User: The target is a subtilisin-like protease fibronectin type-III domain-containing protein from Magnoliopsida.

Target sequence: MAIPSWENLSSNQGPSSFSFNRTVTNVGDANSSYEVEVVEPKRVSVMVKPITLEFTEMNQKKSYQVVFSKEGVGSLEFSEGHIKWYSGSKYEVRSPIAVIFKS

Starting nanobody, numbered sequentially along the chain: QVQLVESGGGLVQAEGSLRLSCLVSGDVFRFQYMGWYRQAPGKQREFVARIYWGGYTKYADSVRGRFTISKDNSKKTLYLQMGSLQPEDTAVYYCRLLRNDDYWGQGTQVTVSS

In silico complex, binder last:
Amino acid sequence: MAIPSWENLSSNQGPSSFSFNRTVTNVGDANSSYEVEVVEPKRVSVMVKPITLEFTEMNQKKSYQVVFSKEGVGSLEFSEGHIKWYSGSKYEVRSPIAVIFKS
Amino acid sequence: QVQLVESGGGLVQAEGSLRLSCLVSGDVFRFQYMGWYRQAPGKQREFVARIYWGGYTKYADSVRGRFTISKDNSKKTLYLQMGSLQPEDTAVYYCRLLRNDDYWGQGTQVTVSS
């Protein structure tokens, strides 16, 4: 999975939300179901759609969207979180999130 | 398909406490997150707290340290424990459930008198 990042060059003038689309390939079991968990960076909300990816074939591709929204105020210039996709206890894929706020 | 029923609002004096509940009904109890939002008269709805399915919680700065969000998966219920309430906390509080779709409760009034 790609590592998403968010950069806000101005807290008062930058966009309030930003989205990424990601395409992933099933390299595990042909039939598998992945669920998402998120740890949000500070002052950012993270929405993932859909919250479940269902695979029926090896090498099948599916896409999901991640929407980042600015939320709250503060002076932090850097904050981290992550998105985790997991399938039972067998597979876990973690995508770090790094957000940089610039004044 | 999914319904959210809030309870626990009311009138309370400043520095008092209330506990809000949000019961989830429907076939599937699974979500990306649930949360509480509030809207005071004449203001836009604002984020208060959210909890992700895996237990990660986040709070608005204005309520951190005073409010606690929690869930009980076996009872399909979201909670908001509100302590050290101030008149500025007066608002209609809404329960939200985000899955692939967005679901909102009807709202419950919280009024904090000075």

Reply: All structures and outcomes here are computed predictions, with no experimental check.

User: Can you tell me whether Y52M with K58E improves or worsens binding?

Reply: The pair is predicted to worsen it, so the starting design remains the baseline. In CDR2, Tyr52 hydrogen-bonds to the target's Glu40, while Lys58 forms salt bridges with target Glu40 and Glu71. The variant has no reliable pose. Glutamate probably faces repulsion from those acids, though either mutation could be responsible.

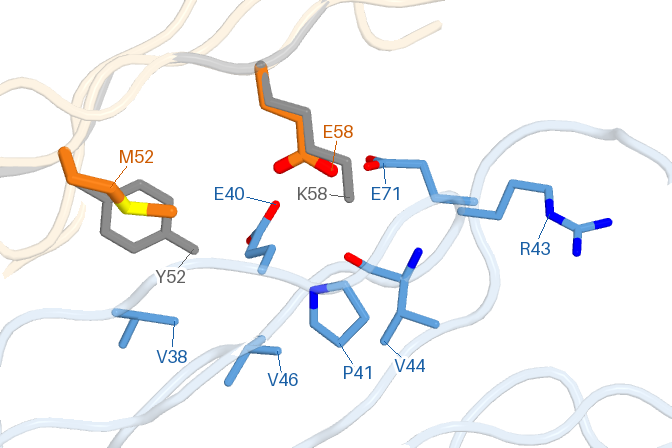
Y52M and K58E overlaid on the baseline pose near target Val38, Glu40 and Glu71, with old side chains gray, new ones orange and target residues blue. The close-ups each come from a single predicted structure, whose polar contacts are dashed; a bond that most other predictions lack is treated as absent in the text.

User: Is Y56R harmful or helpful?

Reply: Helpful, by prediction, and it enters the baseline. Like the tyrosine, this CDR2 arginine rests against the target's Val39, but it adds a hydrogen bond to the target's Val38 backbone. The binder's Arg30 and Gln32 also gain backbone hydrogen bonds, which may outweigh some lost packing.

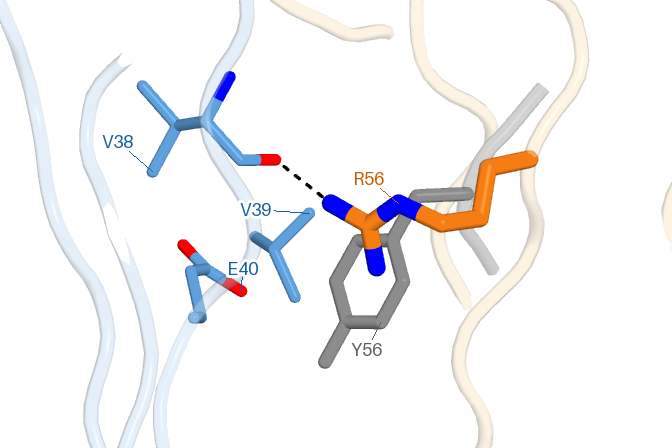
Y56R beside target Val38, Val39 and Glu40.

User: Comment on whether K58Y with L98W favours or disfavours binding.

Reply: The pair strongly favours predicted binding, and both are carried forward. Tyr58 gives up lysine's salt bridge to lie against the target's Glu40 and hydrogen-bond to its backbone. In CDR3, Trp98 keeps leucine's contact with target Met47 and adds packing and a backbone hydrogen bond at target Val48. Both rings combine a broad surface with a hydrogen-bond donor, which may suit exposed backbone, but their contributions cannot be separated.

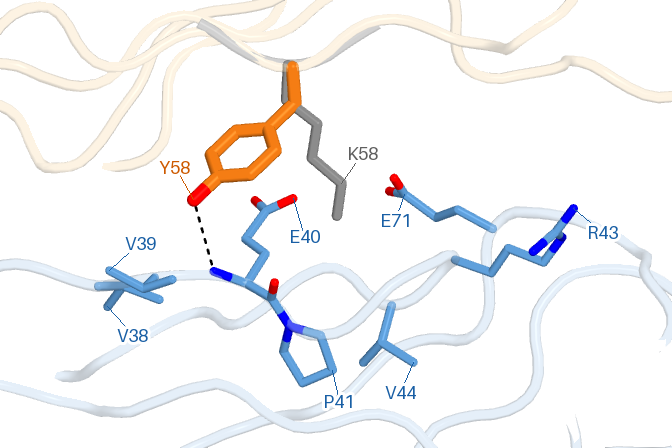
K58Y near target Glu40, Val44 and Glu71.

User: Do R30K and Y52R together improve or worsen binding?

Reply: They worsen it greatly in the prediction and are dropped. Arg30 in CDR1 has a salt bridge to the target's Glu35 and touches its Ile51, whereas the shorter lysine only grazes Glu35. Arg52 gains a salt bridge to target Glu40, but the binder's Gln32 and Trp98 lose backbone hydrogen bonds. Neither mutation can be singled out.

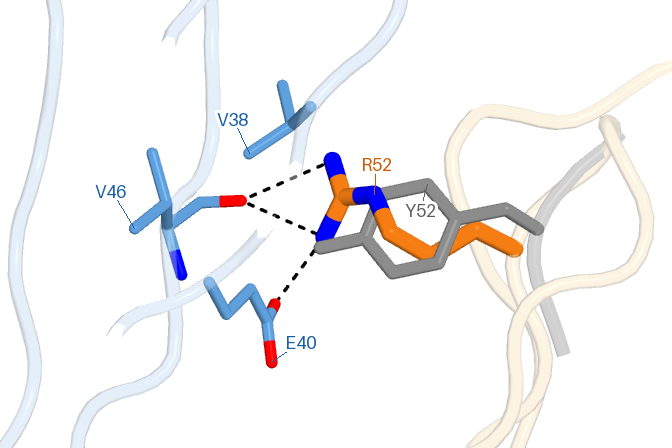
Y52R among target Val38, Glu40 and Val46.

User: Is R50Y harmful or helpful?

Reply: Very harmful, the prediction suggests. Arg50 in CDR2 bridges the target's Glu40 and Glu71, and with tyrosine no dependable binding arrangement emerges. That acidic pair probably needs the positive charge.

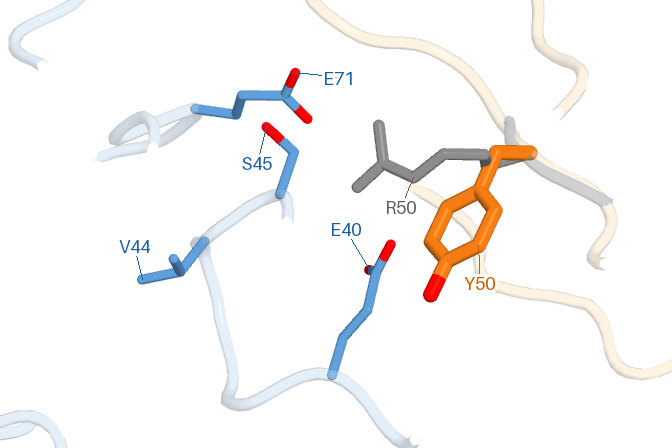
R50Y overlaid on the baseline pose near target Glu40, Ser45 and Glu71.

User: Comment on whether N100S favours or disfavours binding.

Reply: It heavily disfavours predicted binding. Asn100 in CDR3 sits against the target's Lys49 and Pro50, hydrogen-bonding to the target's Ile51 backbone and, through its own backbone, to Lys49. Serine keeps only the Ile51 bond, apparently being too small to fill the site.

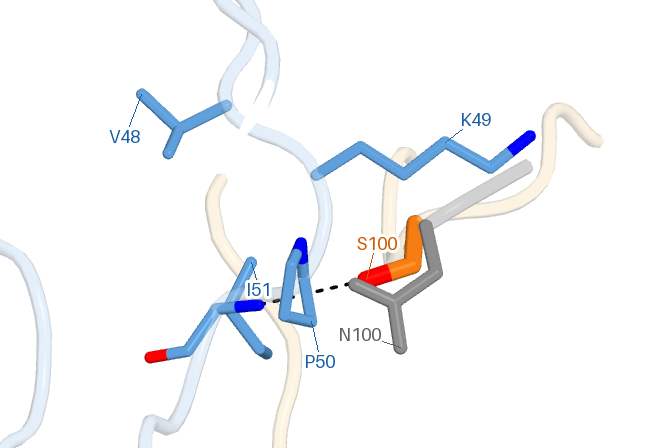
N100S beside target Lys49, Pro50 and Ile51.

User: Can you tell me whether Q32I improves or worsens binding?

Reply: It is predicted to worsen it sharply. Gln32 in CDR1 hydrogen-bonds to the backbone of target Val46 and Val48. Isoleucine cannot do that and retains only a contact with target Ile51, while the binder's Trp98 loses its hydrogen bond too. Despite the hydrophobic neighbours, the site seems to need a polar group.

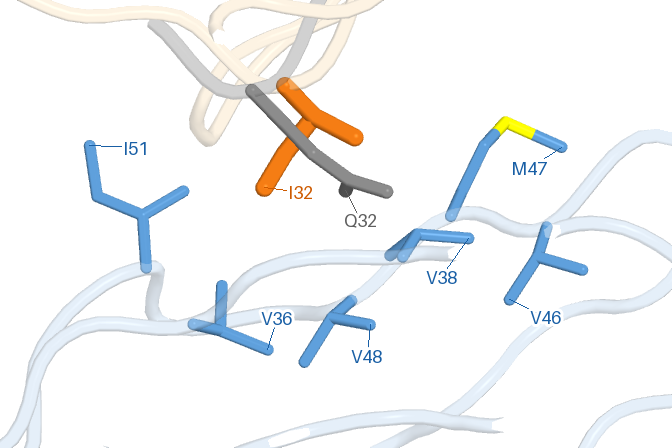
Q32I near target Val46, Val48 and Ile51.

User: Is Y52K harmful or helpful?

Reply: Very harmful, as modelled. Tyr52 lies against the target's Val38 and Glu40 and hydrogen-bonds to the latter, while the lysine variant cannot be placed with confidence. Positive charge near Glu40 appears to be no substitute for the ring and its hydroxyl.

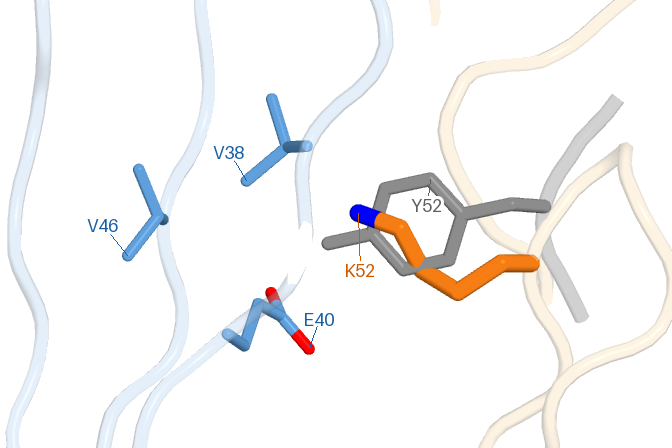
Y52K beside target Val38, Glu40 and Val46.

User: Comment on whether Q32W favours or disfavours binding.

Reply: It is expected to disfavour binding severely. No trustworthy pose remains. Like isoleucine, tryptophan lacks the amide that links Gln32 to the target's Val46 and Val48 backbone, and its bulk may also crowd that strand.

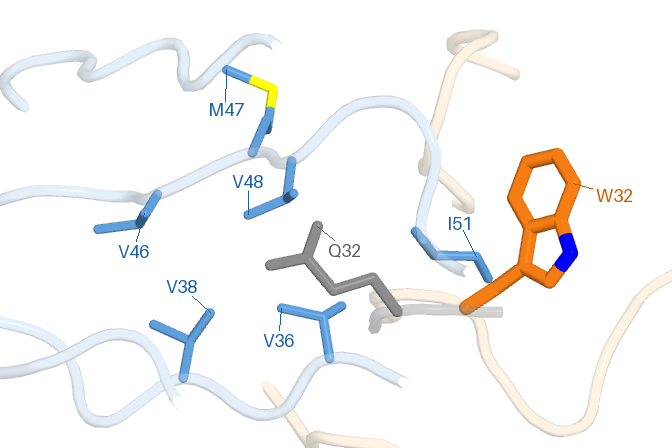
Q32W overlaid on the baseline pose near target Val46, Val48 and Ile51.

User: Does N100E improve or worsen binding?

Reply: It worsens predicted binding considerably. Glutamate keeps the contacts with target Lys49 and Pro50 but loses the hydrogen bond to the target's Ile51 backbone, and the binder's Gln32 and Trp98 lose backbone bonds as well. Taken with serine, this suggests the position needs both asparagine's size and its hydrogen-bond donor.

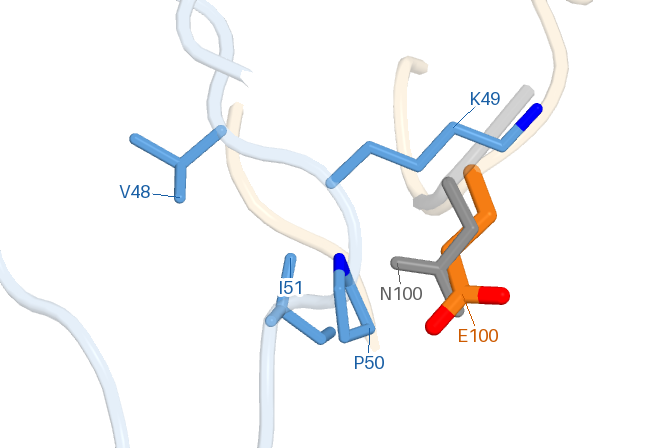
N100E beside target Lys49, Pro50 and Ile51.

User: Is Y33I with W98I harmful or helpful?

Reply: Very harmful, according to the prediction. Tyr33 in CDR1 and Trp98 both touch the target's Met47, and Trp98 also bonds to the target's Val48 backbone. With isoleucines, the binder finds no convincing placement. They may cover Met47 poorly and cannot supply that bond, but the loss cannot be assigned to either one.

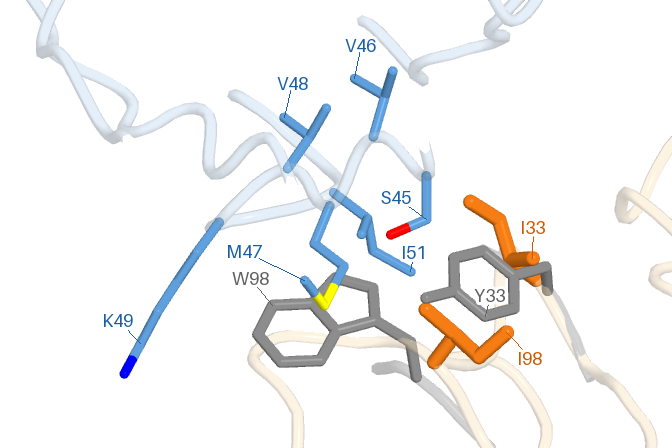
Y33I and W98I overlaid on the baseline pose around target Met47 and Val48.

User: Comment on whether D101L favours or disfavours binding.

Reply: It strongly disfavours modelled binding. Asp101 in CDR3 forms a salt bridge with the target's Lys49, whereas leucine makes no lasting contact. The binder's Trp98 and Asn100 also lose packing, so the charge pair may steady the whole loop.

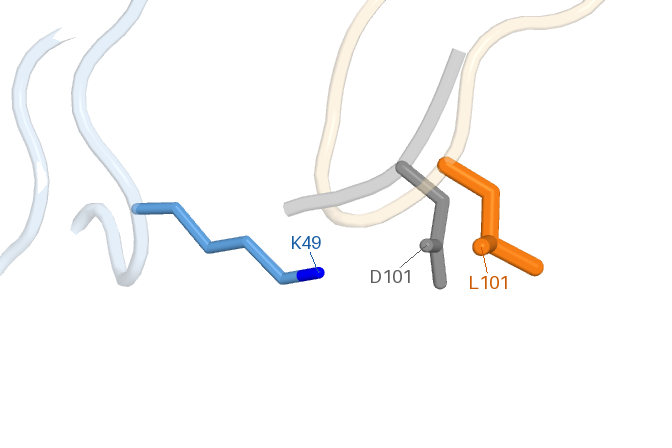
D101L beside target Lys49.

User: Can you tell me whether G54R improves or worsens binding?

Reply: It is predicted to improve it and joins the baseline. Gly54 in CDR2 has no persistent contact, while arginine reaches the target's Tyr86. The binder's Arg56 also gains a salt bridge to target Glu37, and its Arg99 meets target Ile51. The benefit plausibly comes from both the wider interface and these indirect changes.

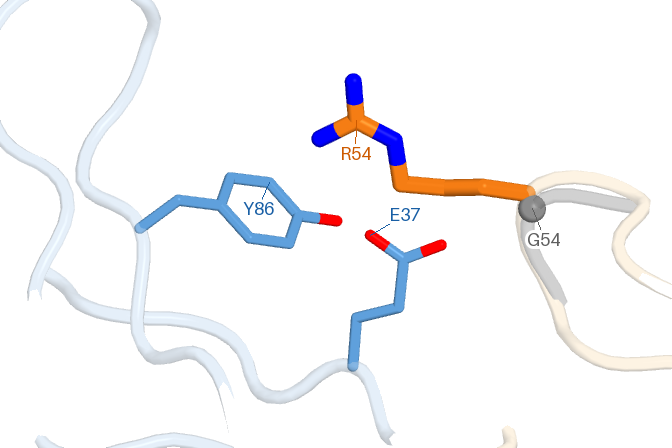
G54R near target Glu37 and Tyr86.

User: Is R56T with Y58E harmful or helpful?

Reply: Very harmful in the prediction, with no credible pose left. Threonine cannot keep Arg56's salt bridge to the target's Glu37, and glutamate replaces the ring lying on target Glu40 with a like charge. Either could explain the result.

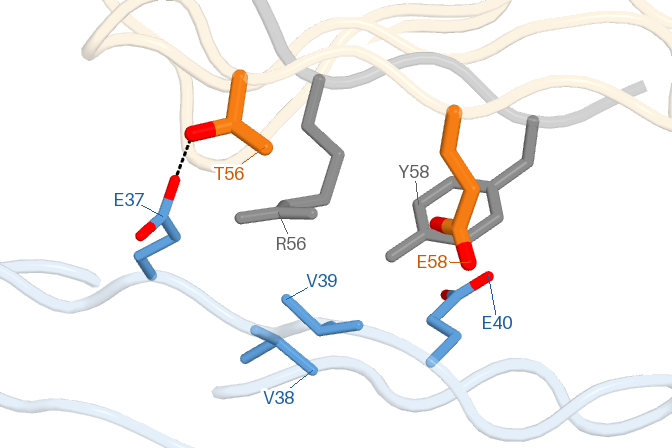
R56T and Y58E along target Glu37, Val38, Val39 and Glu40.

User: Comment on whether R56W favours or disfavours binding.

Reply: It greatly disfavours predicted binding. Arg56 pairs with the target's Glu37 and leans on its Val39, while the tryptophan variant's position is uncertain. The starting design accommodates tyrosine here, so the trouble may be extra bulk as well as lost charge.

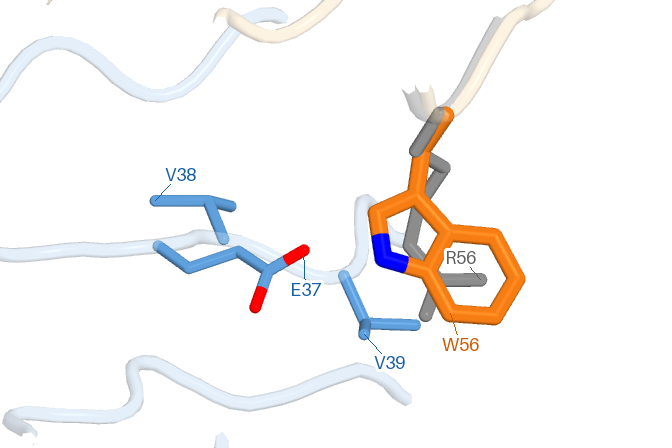
R56W overlaid on the baseline pose near target Glu37, Val38 and Val39.

User: Does Y33F improve or worsen binding?

Reply: It improves predicted binding and is kept. Phenylalanine touches the target's Met47 just as tyrosine does. The hydroxyl seems dispensable, but the contacts do not explain the gain.

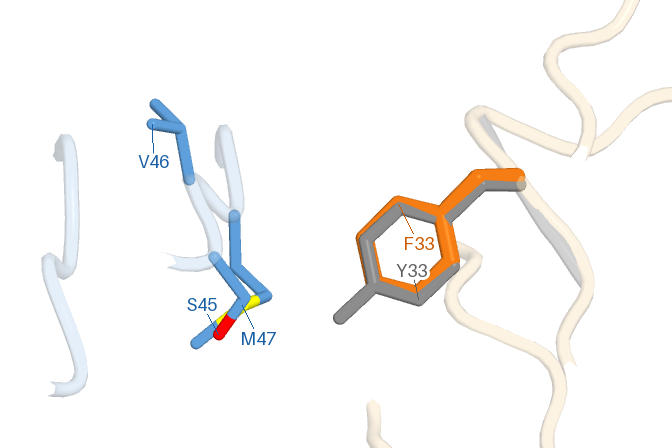
Y33F beside target Ser45, Val46 and Met47.

User: Which design is best overall?

Reply: The one carrying Y33F, G54R, Y56R, K58Y and L98W. It is predicted to bind far better than the start, with a confidently modelled interface.

Final sequence: QVQLVESGGGLVQAEGSLRLSCLVSGDVFRFQFMGWYRQAPGKQREFVARIYWRGRTYYADSVRGRFTISKDNSKKTLYLQMGSLQPEDTAVYYCRLWRNDDYWGQGTQVTVSS

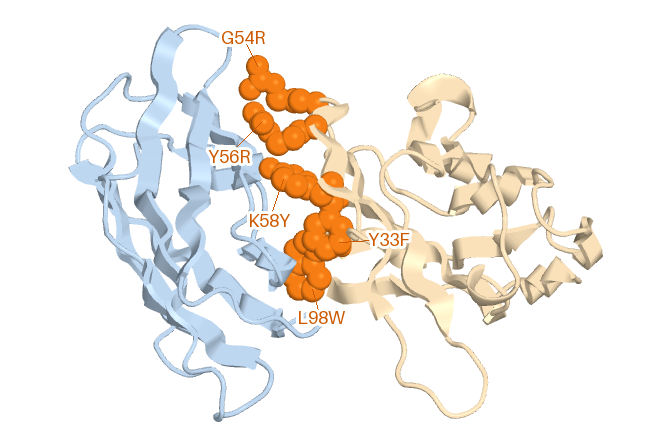
The final complex, with the target pale blue, the binder pale orange and side chains that differ from the start as orange spheres.

User: What does this target want from a binder?

Reply: The predictions favour matched charges: the binder's Arg30 against target Glu35, Arg50 against Glu40 and Glu71, Arg56 against Glu37, and Asp101 against Lys49. The binder's Arg54 extends the interface to target Tyr86.

They also favour hydrogen bonds to the target's backbone from Val46 to Ile51, supplied by the binder's Gln32, Trp98 and Asn100. The best design adds aromatic cover, with its Phe33 and Trp98 on target Met47, and its Tyr52 and Tyr58 on target Glu40.

On the binder, the predictions argue against hydrophobic replacements for Gln32 or Asp101, serine or glutamate for Asn100, lysine for Tyr52, and bulky neutral rings for Arg50 or Arg56. Glutamate at position 58 also looks unfavourable, though it appears only alongside other mutations.